Designing a Minibinder for a Nitrososphaeria Monooxygenase

This site on the antibiotic biosynthesis monooxygenase from Nitrososphaeria mixes exposed hydrophobic side chains with acidic and basic ones. A binder must cover the greasy parts of its helices while accommodating both kinds of charge. All structures and binding effects described here are inferred by computation, not observed in experiments.

Target sequence: MEKTNENSSFRVLATLEAKSESRQELMDFLVSLVIPARKEEGNISYDLYRSTQNPNEFLFDEVWRTKGDFDRHYDSLKSQNNRERVRGLLAKPLEINTYLRVTE

Starting binder: MSRARRIQREYLRLERRFRRIAREARRRGLSREETLRRVYAEIERLIREAKRAGKSTGMYYNLLLFAGRVFSD

Co-folded model of the target and the binder:
């Protein structure tokens, strides 16, 4: 089925790097986000990956119908005290990059 | 069973538990606000127990994040 949502959709790549001593705790937390995030209005996909090059690095690959849908998701995460707790697990600041599809 | 799968199963188990709490509260005629208050109180209790046991609390904070969405009308 051809998907117009994918052609006009909003992609987010969020990179997180754990402190080595906190890798397992960060991974557990990130895993627990996946199912609830996929249930949010506007979520098309939400996937978590672990880097093959750096075992402390994780990537969320997210696709949302609109930027507004992602913004609502991200604002929910920022408004919870989980954000400060997660900061303590990270070796460096969370990196978020956003994309629109260029190829067909 | 992988650790990621165990975490996701535990999340689903807790989600079902809180749906039951919310359903029972509604059956008793409690408001949406009172229902959510009961759910939040139970999640906060789980967080205290996890801290006391030296266990990870991240999943429970994620439940707080999504409680309104999971238990909404």
């Amino acid at each position: 089925m051809e998907k117009t949502n994918e052609n006009s959709s909003f992609r987010v790549l969020a990179t997180l790097e754990a402190k080595s001593e906190s890798r397992q705790e960060l991974m557990d937390f990130l895993v627990s986000l996946v199912i609830p995030a996929r249930k949010e209005e506007g979520n098309i996909s939400y996937d978590l990956y672990r880097s093959t090059q750096n075992p402390n690095e994780f990537l969320f690959d997210e696709v949302w119908r609109t930027k507004g849908d992602f913004d609502r998701h991200y604002d929910s995460l920022k408004s919870q005290n989980n954000r400060e707790r997660v900061r303590g697990l990270l070796a460096k600041p969370l990196e978020i990059n956003t994309y629109l599809r260029v190829t067909e | 069973m992988s650790r990621a799968r165990r975490i996701q199963r535990e999340y689903l188990r807790l989600e079902r538990r809180f749906r039951r709490i919310a359903r029972e509260a509604r059956r008793r005629g409690l408001s949406r606000e009172e229902t959510l208050r009961r759910v939040y109180a139970e999640i906060e209790r789980l967080i205290r127990e996890a801290k006391r046991a030296g266990k990870s609390t991240g999943m429970y904070y994620n439940l707080l994040l999504f409680a309104g969405r999971v238990f909404s009308d």

Each candidate is made from the template, the best design so far. Residues belong to the binder unless marked as the target's.

1. Q: On helix 3, Y61 touches target N82 and R85, and R69 forms a salt bridge with target E40. What does Y61E/R69Q do? A: Predicted affinity is far higher, and this becomes the template. E61 only grazes target N81, while Q69 hydrogen-bonds to the backbone of target P36 and meets target K39. That bond may help, but neither mutation is tested alone.

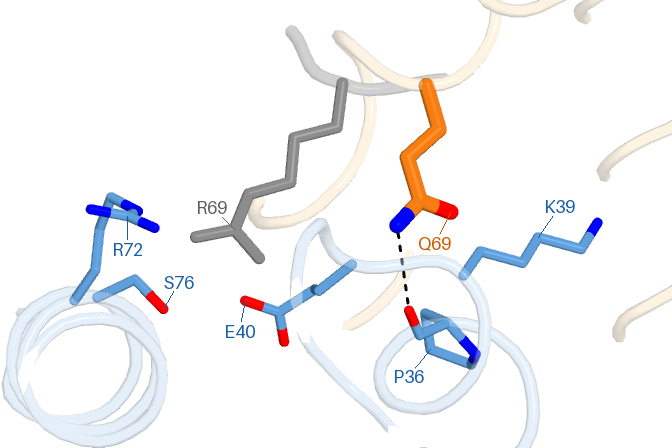
R69Q near target P36, K39 and E40, with the old side chain gray, the new one orange and target residues blue. Here and below, any dashes link polar atoms that lie close in one sampled model; some don't hold up in repeat predictions, and the text doesn't count them.

2. Q: Q8 on helix 1 touches target V31 and I35, L65 rests on target S76 and L77, and Q69 bonds to target P36. How does Q8L/L65F/Q69G fare? A: It underperforms badly in silico. No reliable binding mode emerges; added bulk at 65 or a helix-loosening glycine could be responsible.

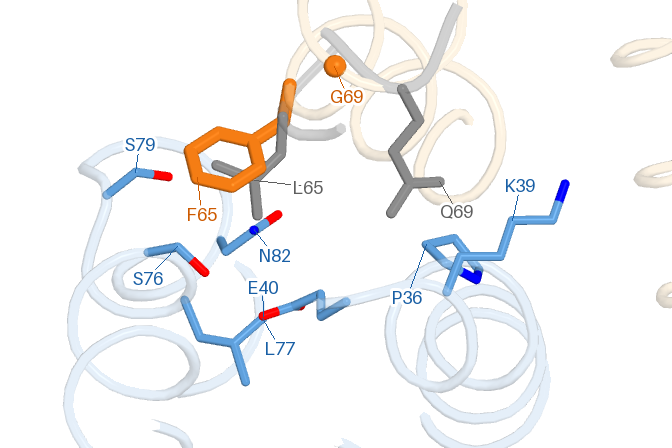
L65F and Q69G near target P36, S76 and L77.

3. Q: Y11 covers target I35 and P36, G58 skims target F29, S32 and R85, and L65 meets target S76 and L77. What follows from Y11P/G58P/L65V? A: Predicted affinity is much lower. The binder cannot be placed with confidence, plausibly because the prolines disrupt both contacting helices.

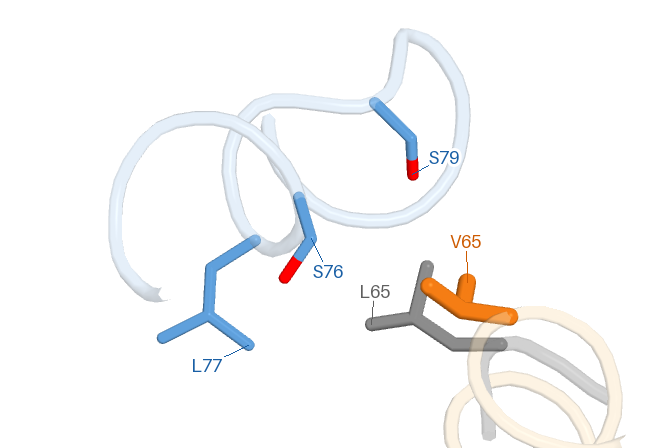
L65V overlaid on the template's pose, near target S76, L77 and S79.

4. Q: E15 pairs with target K39, F66 contacts target P36, E40 and L77, and Q69 bonds to target P36. What about E15D/F66Y/Q69L? A: The candidate greatly underperforms in silico. D15 keeps the salt bridge, Y66 hydrogen-bonds to target E40 but leaves target L77, and L69 cannot make the backbone bond. Either loss may matter.

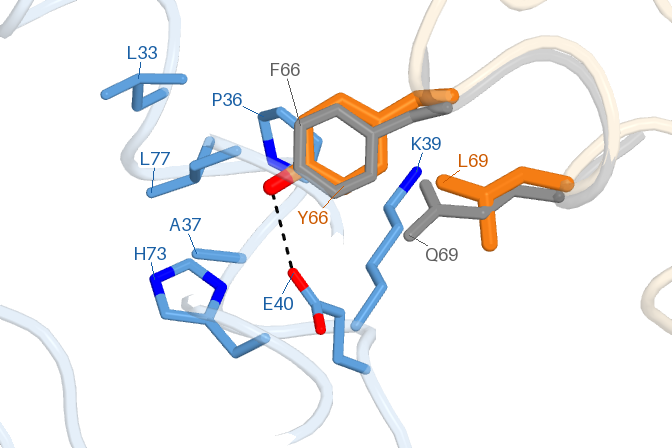
F66Y and Q69L near target P36, E40 and L77.

5. Q: L12 touches target I35, and F66 lies against target P36, E40 and L77. How does L12F/F66R compare? A: Its predicted affinity is far lower. F12 adds target P36, and R66 pairs with target E40 but loses target L77. The E15 salt bridge also disappears. A new charge pair seems a poor substitute for aromatic packing.

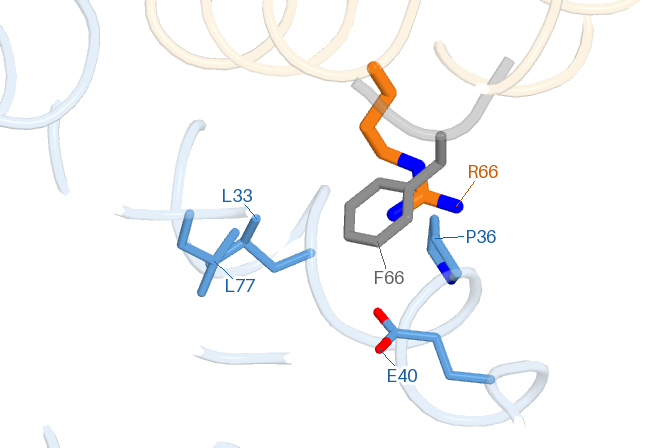
F66R near target P36, E40 and L77.

6. Q: M59 touches target S32, while N62 hydrogen-bonds to target S32 and the backbone of target F29. What does M59A/N62A do? A: It outperforms the template in silico and replaces it. A62 touches target S32, the A59 backbone bonds to that serine, S56 bonds to target D28, and E61 and L65 reach target F29. Small, helix-favoring side chains may let helix 3 settle closer.

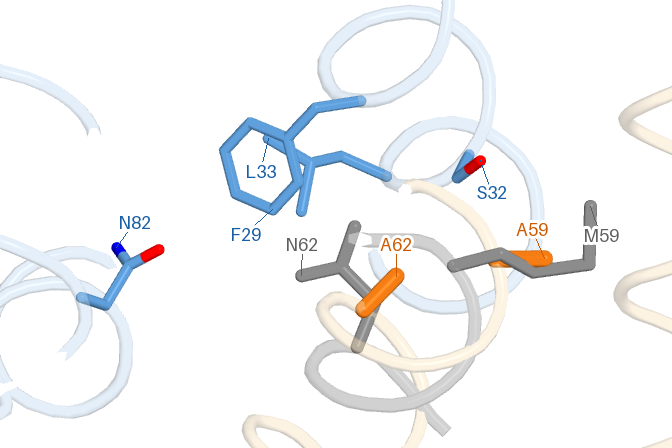
M59A and N62A near target F29, S32 and L33.

7. Q: Q8 contacts target V31 and I35, and L65 now sits among target F29, L77 and N82. What happens with Q8R/L65F? A: Much lower predicted affinity results. The binding geometry is uncertain, as in the earlier L65F candidate, which suggests crowding without isolating it.

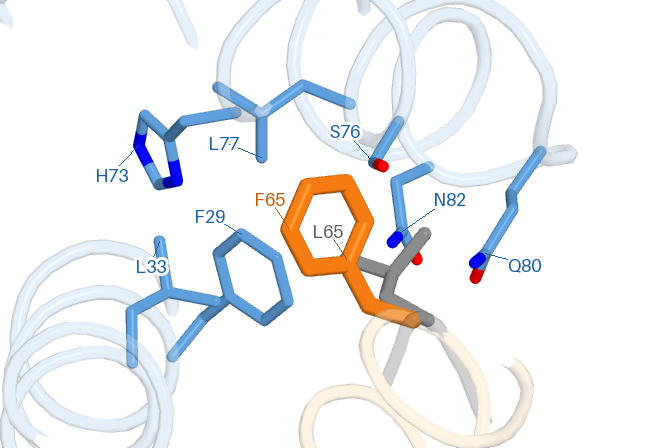
L65F near target F29, L77 and N82.

8. Q: I7 touches target D28, V31 and S32, E15 pairs with target K39, and E61 now pairs with target R85. How does I7V/E15K/E61D fare? A: It underperforms in silico. D61 keeps its salt bridge, but V7 loses target S32 and K15 faces the positive target K39. Reduced packing and repulsion are both plausible costs.

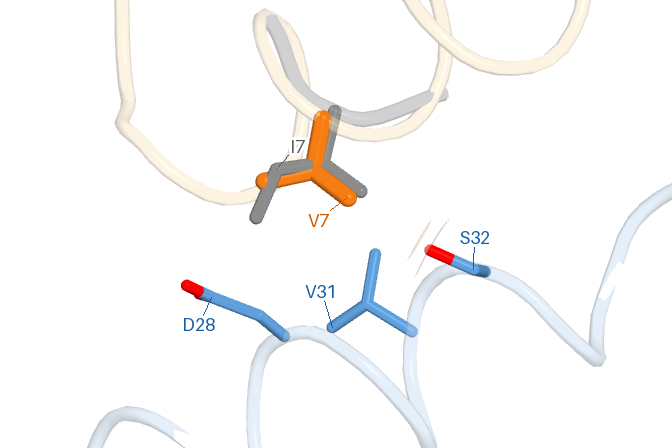
I7V near target D28, V31 and S32.

9. Q: Q8 meets target V31 and I35, loop residue S56 bonds to target D28, and A62 touches target S32. What about Q8F/S56N/A62L? A: Predicted affinity is far lower. No dependable complex is modelled, perhaps because leucine at 62 blocks the close approach of helix 3.

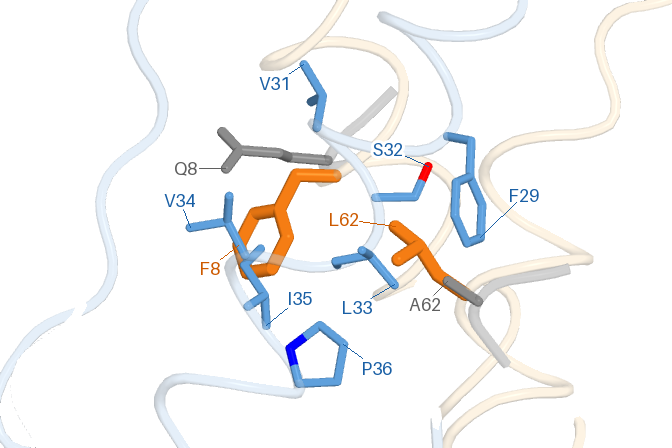
Q8F and A62L overlaid on the template's pose, near target V31, S32 and I35.

10. Q: Q8 touches target V31 and I35, the G58 backbone bonds to target S32, and E61 pairs with target R85. What does Q8F/G58H/E61Q yield? A: Lower predicted affinity. F8 adds target V34, and H58 hydrogen-bonds to target E25 and R85. However, the salt bridge at 61 and the bonds from S56 and A59 vanish, possibly outweighing those gains.

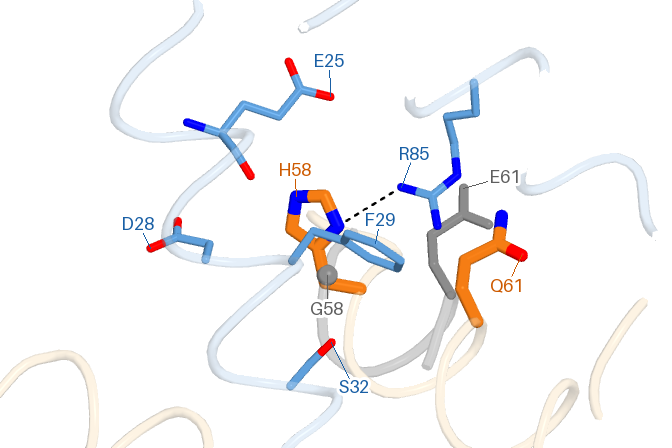
G58H and E61Q near target E25, F29 and R85.

11. Q: R3 and E61 form salt bridges with target D28 and R85 respectively, and L65 contacts target F29, L77 and N82. How does R3I/E61Q/L65F compare? A: In silico it underperforms by a wide margin. Both bridges go, although Q61 hydrogen-bonds to target R85. F65 trades target F29 and N82 for target L33, H73 and S76. Lost charge pairing and shifted packing may both contribute.

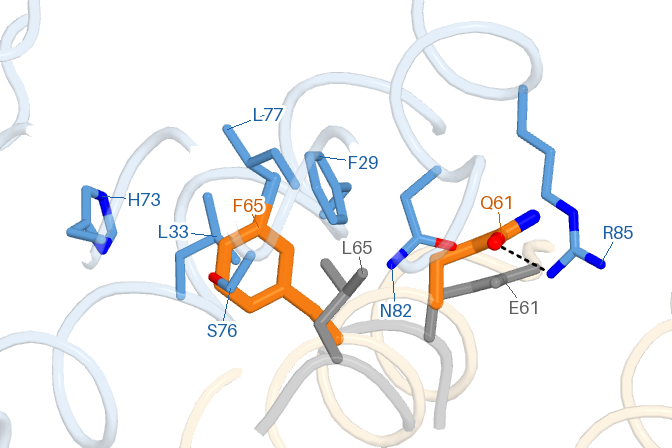
L65F and E61Q near target F29, L77 and R85.

12. Q: E61 touches target F29 and pairs with target R85, while Q69 now rests on target E40. What follows from E61S/Q69D? A: Predicted affinity is much lower. S61 retains only target F29, D69 sits near the acidic target E40, and F66 loses target L77. Poorer charge matching is a likely cause.

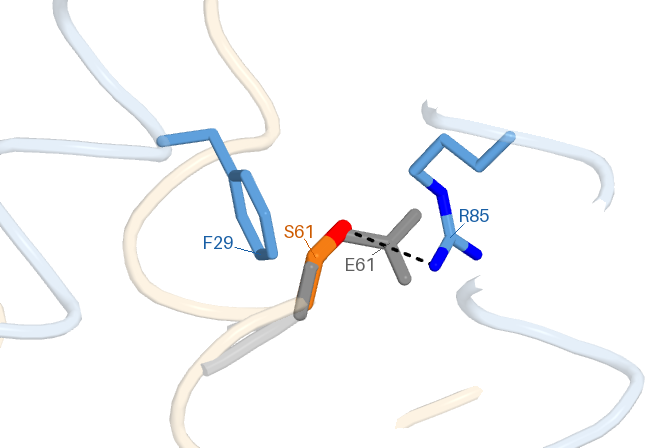
E61S near target F29 and R85.

13. Q: T35 and I47 on helix 2, and V70 on helix 3, make no lasting contact with the target. What does T35I/I47R/V70L do? A: This candidate outperforms the template in silico and is carried forward. The new residues also stay off the target. Q69 regains its bond to target P36, but the contacts do not clearly explain the gain.

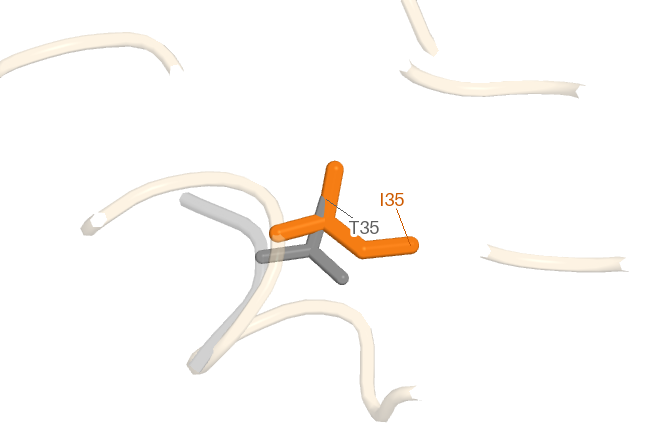
T35I, with no target residue near enough to draw.

14. Q: A62 touches target S32, and F66 lies against target P36, A37, E40 and L77. How does A62Q/F66K fare? A: It underperforms severely in silico. Its placement is unreliable, perhaps because glutamine crowds a tight spot while lysine removes aromatic packing.

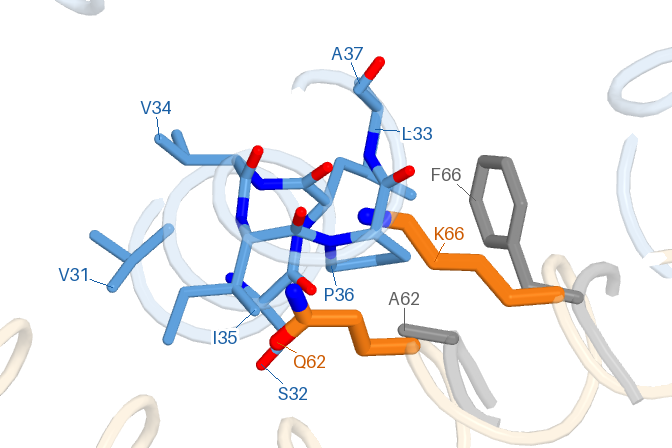
A62Q and F66K overlaid on the template's pose, near target S32, P36 and A37.

15. Q: The G58 and A59 backbones bond to target S32, and Q69 bonds to target P36. What about G58F/A59F/Q69E? A: Predicted affinity is far lower. F58 reaches target E25, F29, R85 and L89, and F59 touches target S32, but the backbone bonds are lost and E69 approaches target E40. Bulk and repulsion may outweigh the added contact.

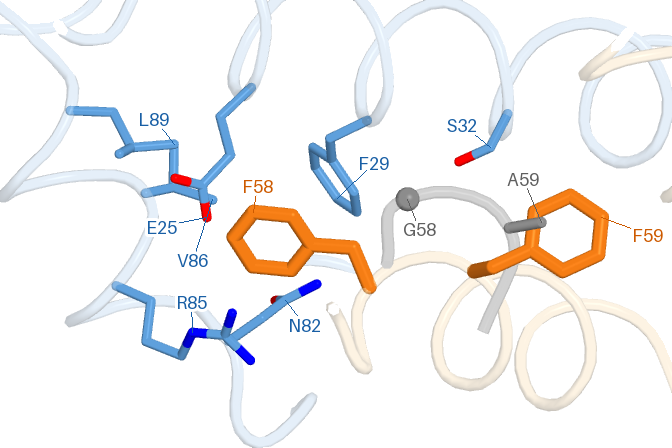
G58F and A59F near target F29, S32 and R85.

16. Q: Q8 touches target V31 and I35, Y11 covers target I35 and P36, and the A59 backbone bonds to target S32. What does Q8M/Y11W/A59V do? A: Predicted affinity is about unchanged, and the template stays. These contacts persist and M8 adds target V34, while G58 and Q69 lose their hydrogen bonds. Gains and losses may cancel.

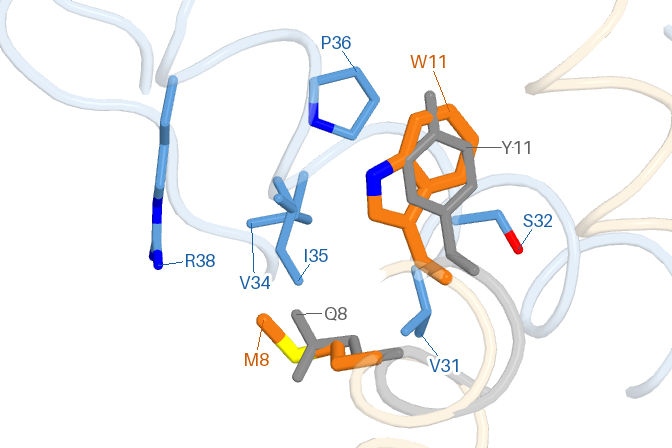
Q8M and Y11W near target V31, V34, I35 and P36.

The best design overall is candidate 13, which carries T35I/I47R/M59A/Y61E/N62A/R69Q/V70L. Its interface is modelled confidently, and its predicted affinity is far higher than the starting binder's.

Final binder: MSRARRIQREYLRLERRFRRIAREARRRGLSREEILRRVYAEIERLRREAKRAGKSTGAYEALLLFAGQLFSD

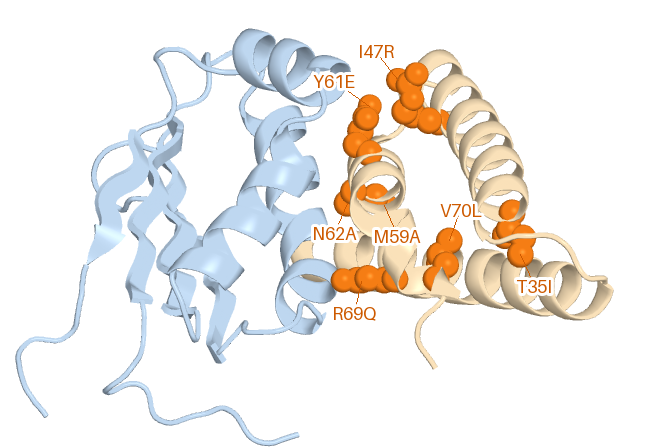
The final complex, with the target pale blue, the binder pale orange and side chains that differ from the start as orange spheres.

The predictions favor a hydrophobic center: I7, Y11 and L12 along target V31, I35 and P36, leucine at 65 against target F29 and L77, and phenylalanine at 66 against target P36 and L77. Small residues at 58, 59 and 62 appear to let helix 3 approach target S32. Around this center, the favored designs pair R3, E15 and E61 with target D28, K39 and R85 respectively, and place a neutral glutamine at 69 beside the backbone of target P36.

Methionine at 8, tryptophan at 11 and valine at 59 seem tolerated together. The predictions disfavor prolines in the contacting helices, bulky residues near target S32, phenylalanine at 65, positive charge at 15 or 66, and acids at 69. Because every candidate combines mutations, each of these preferences remains an inference.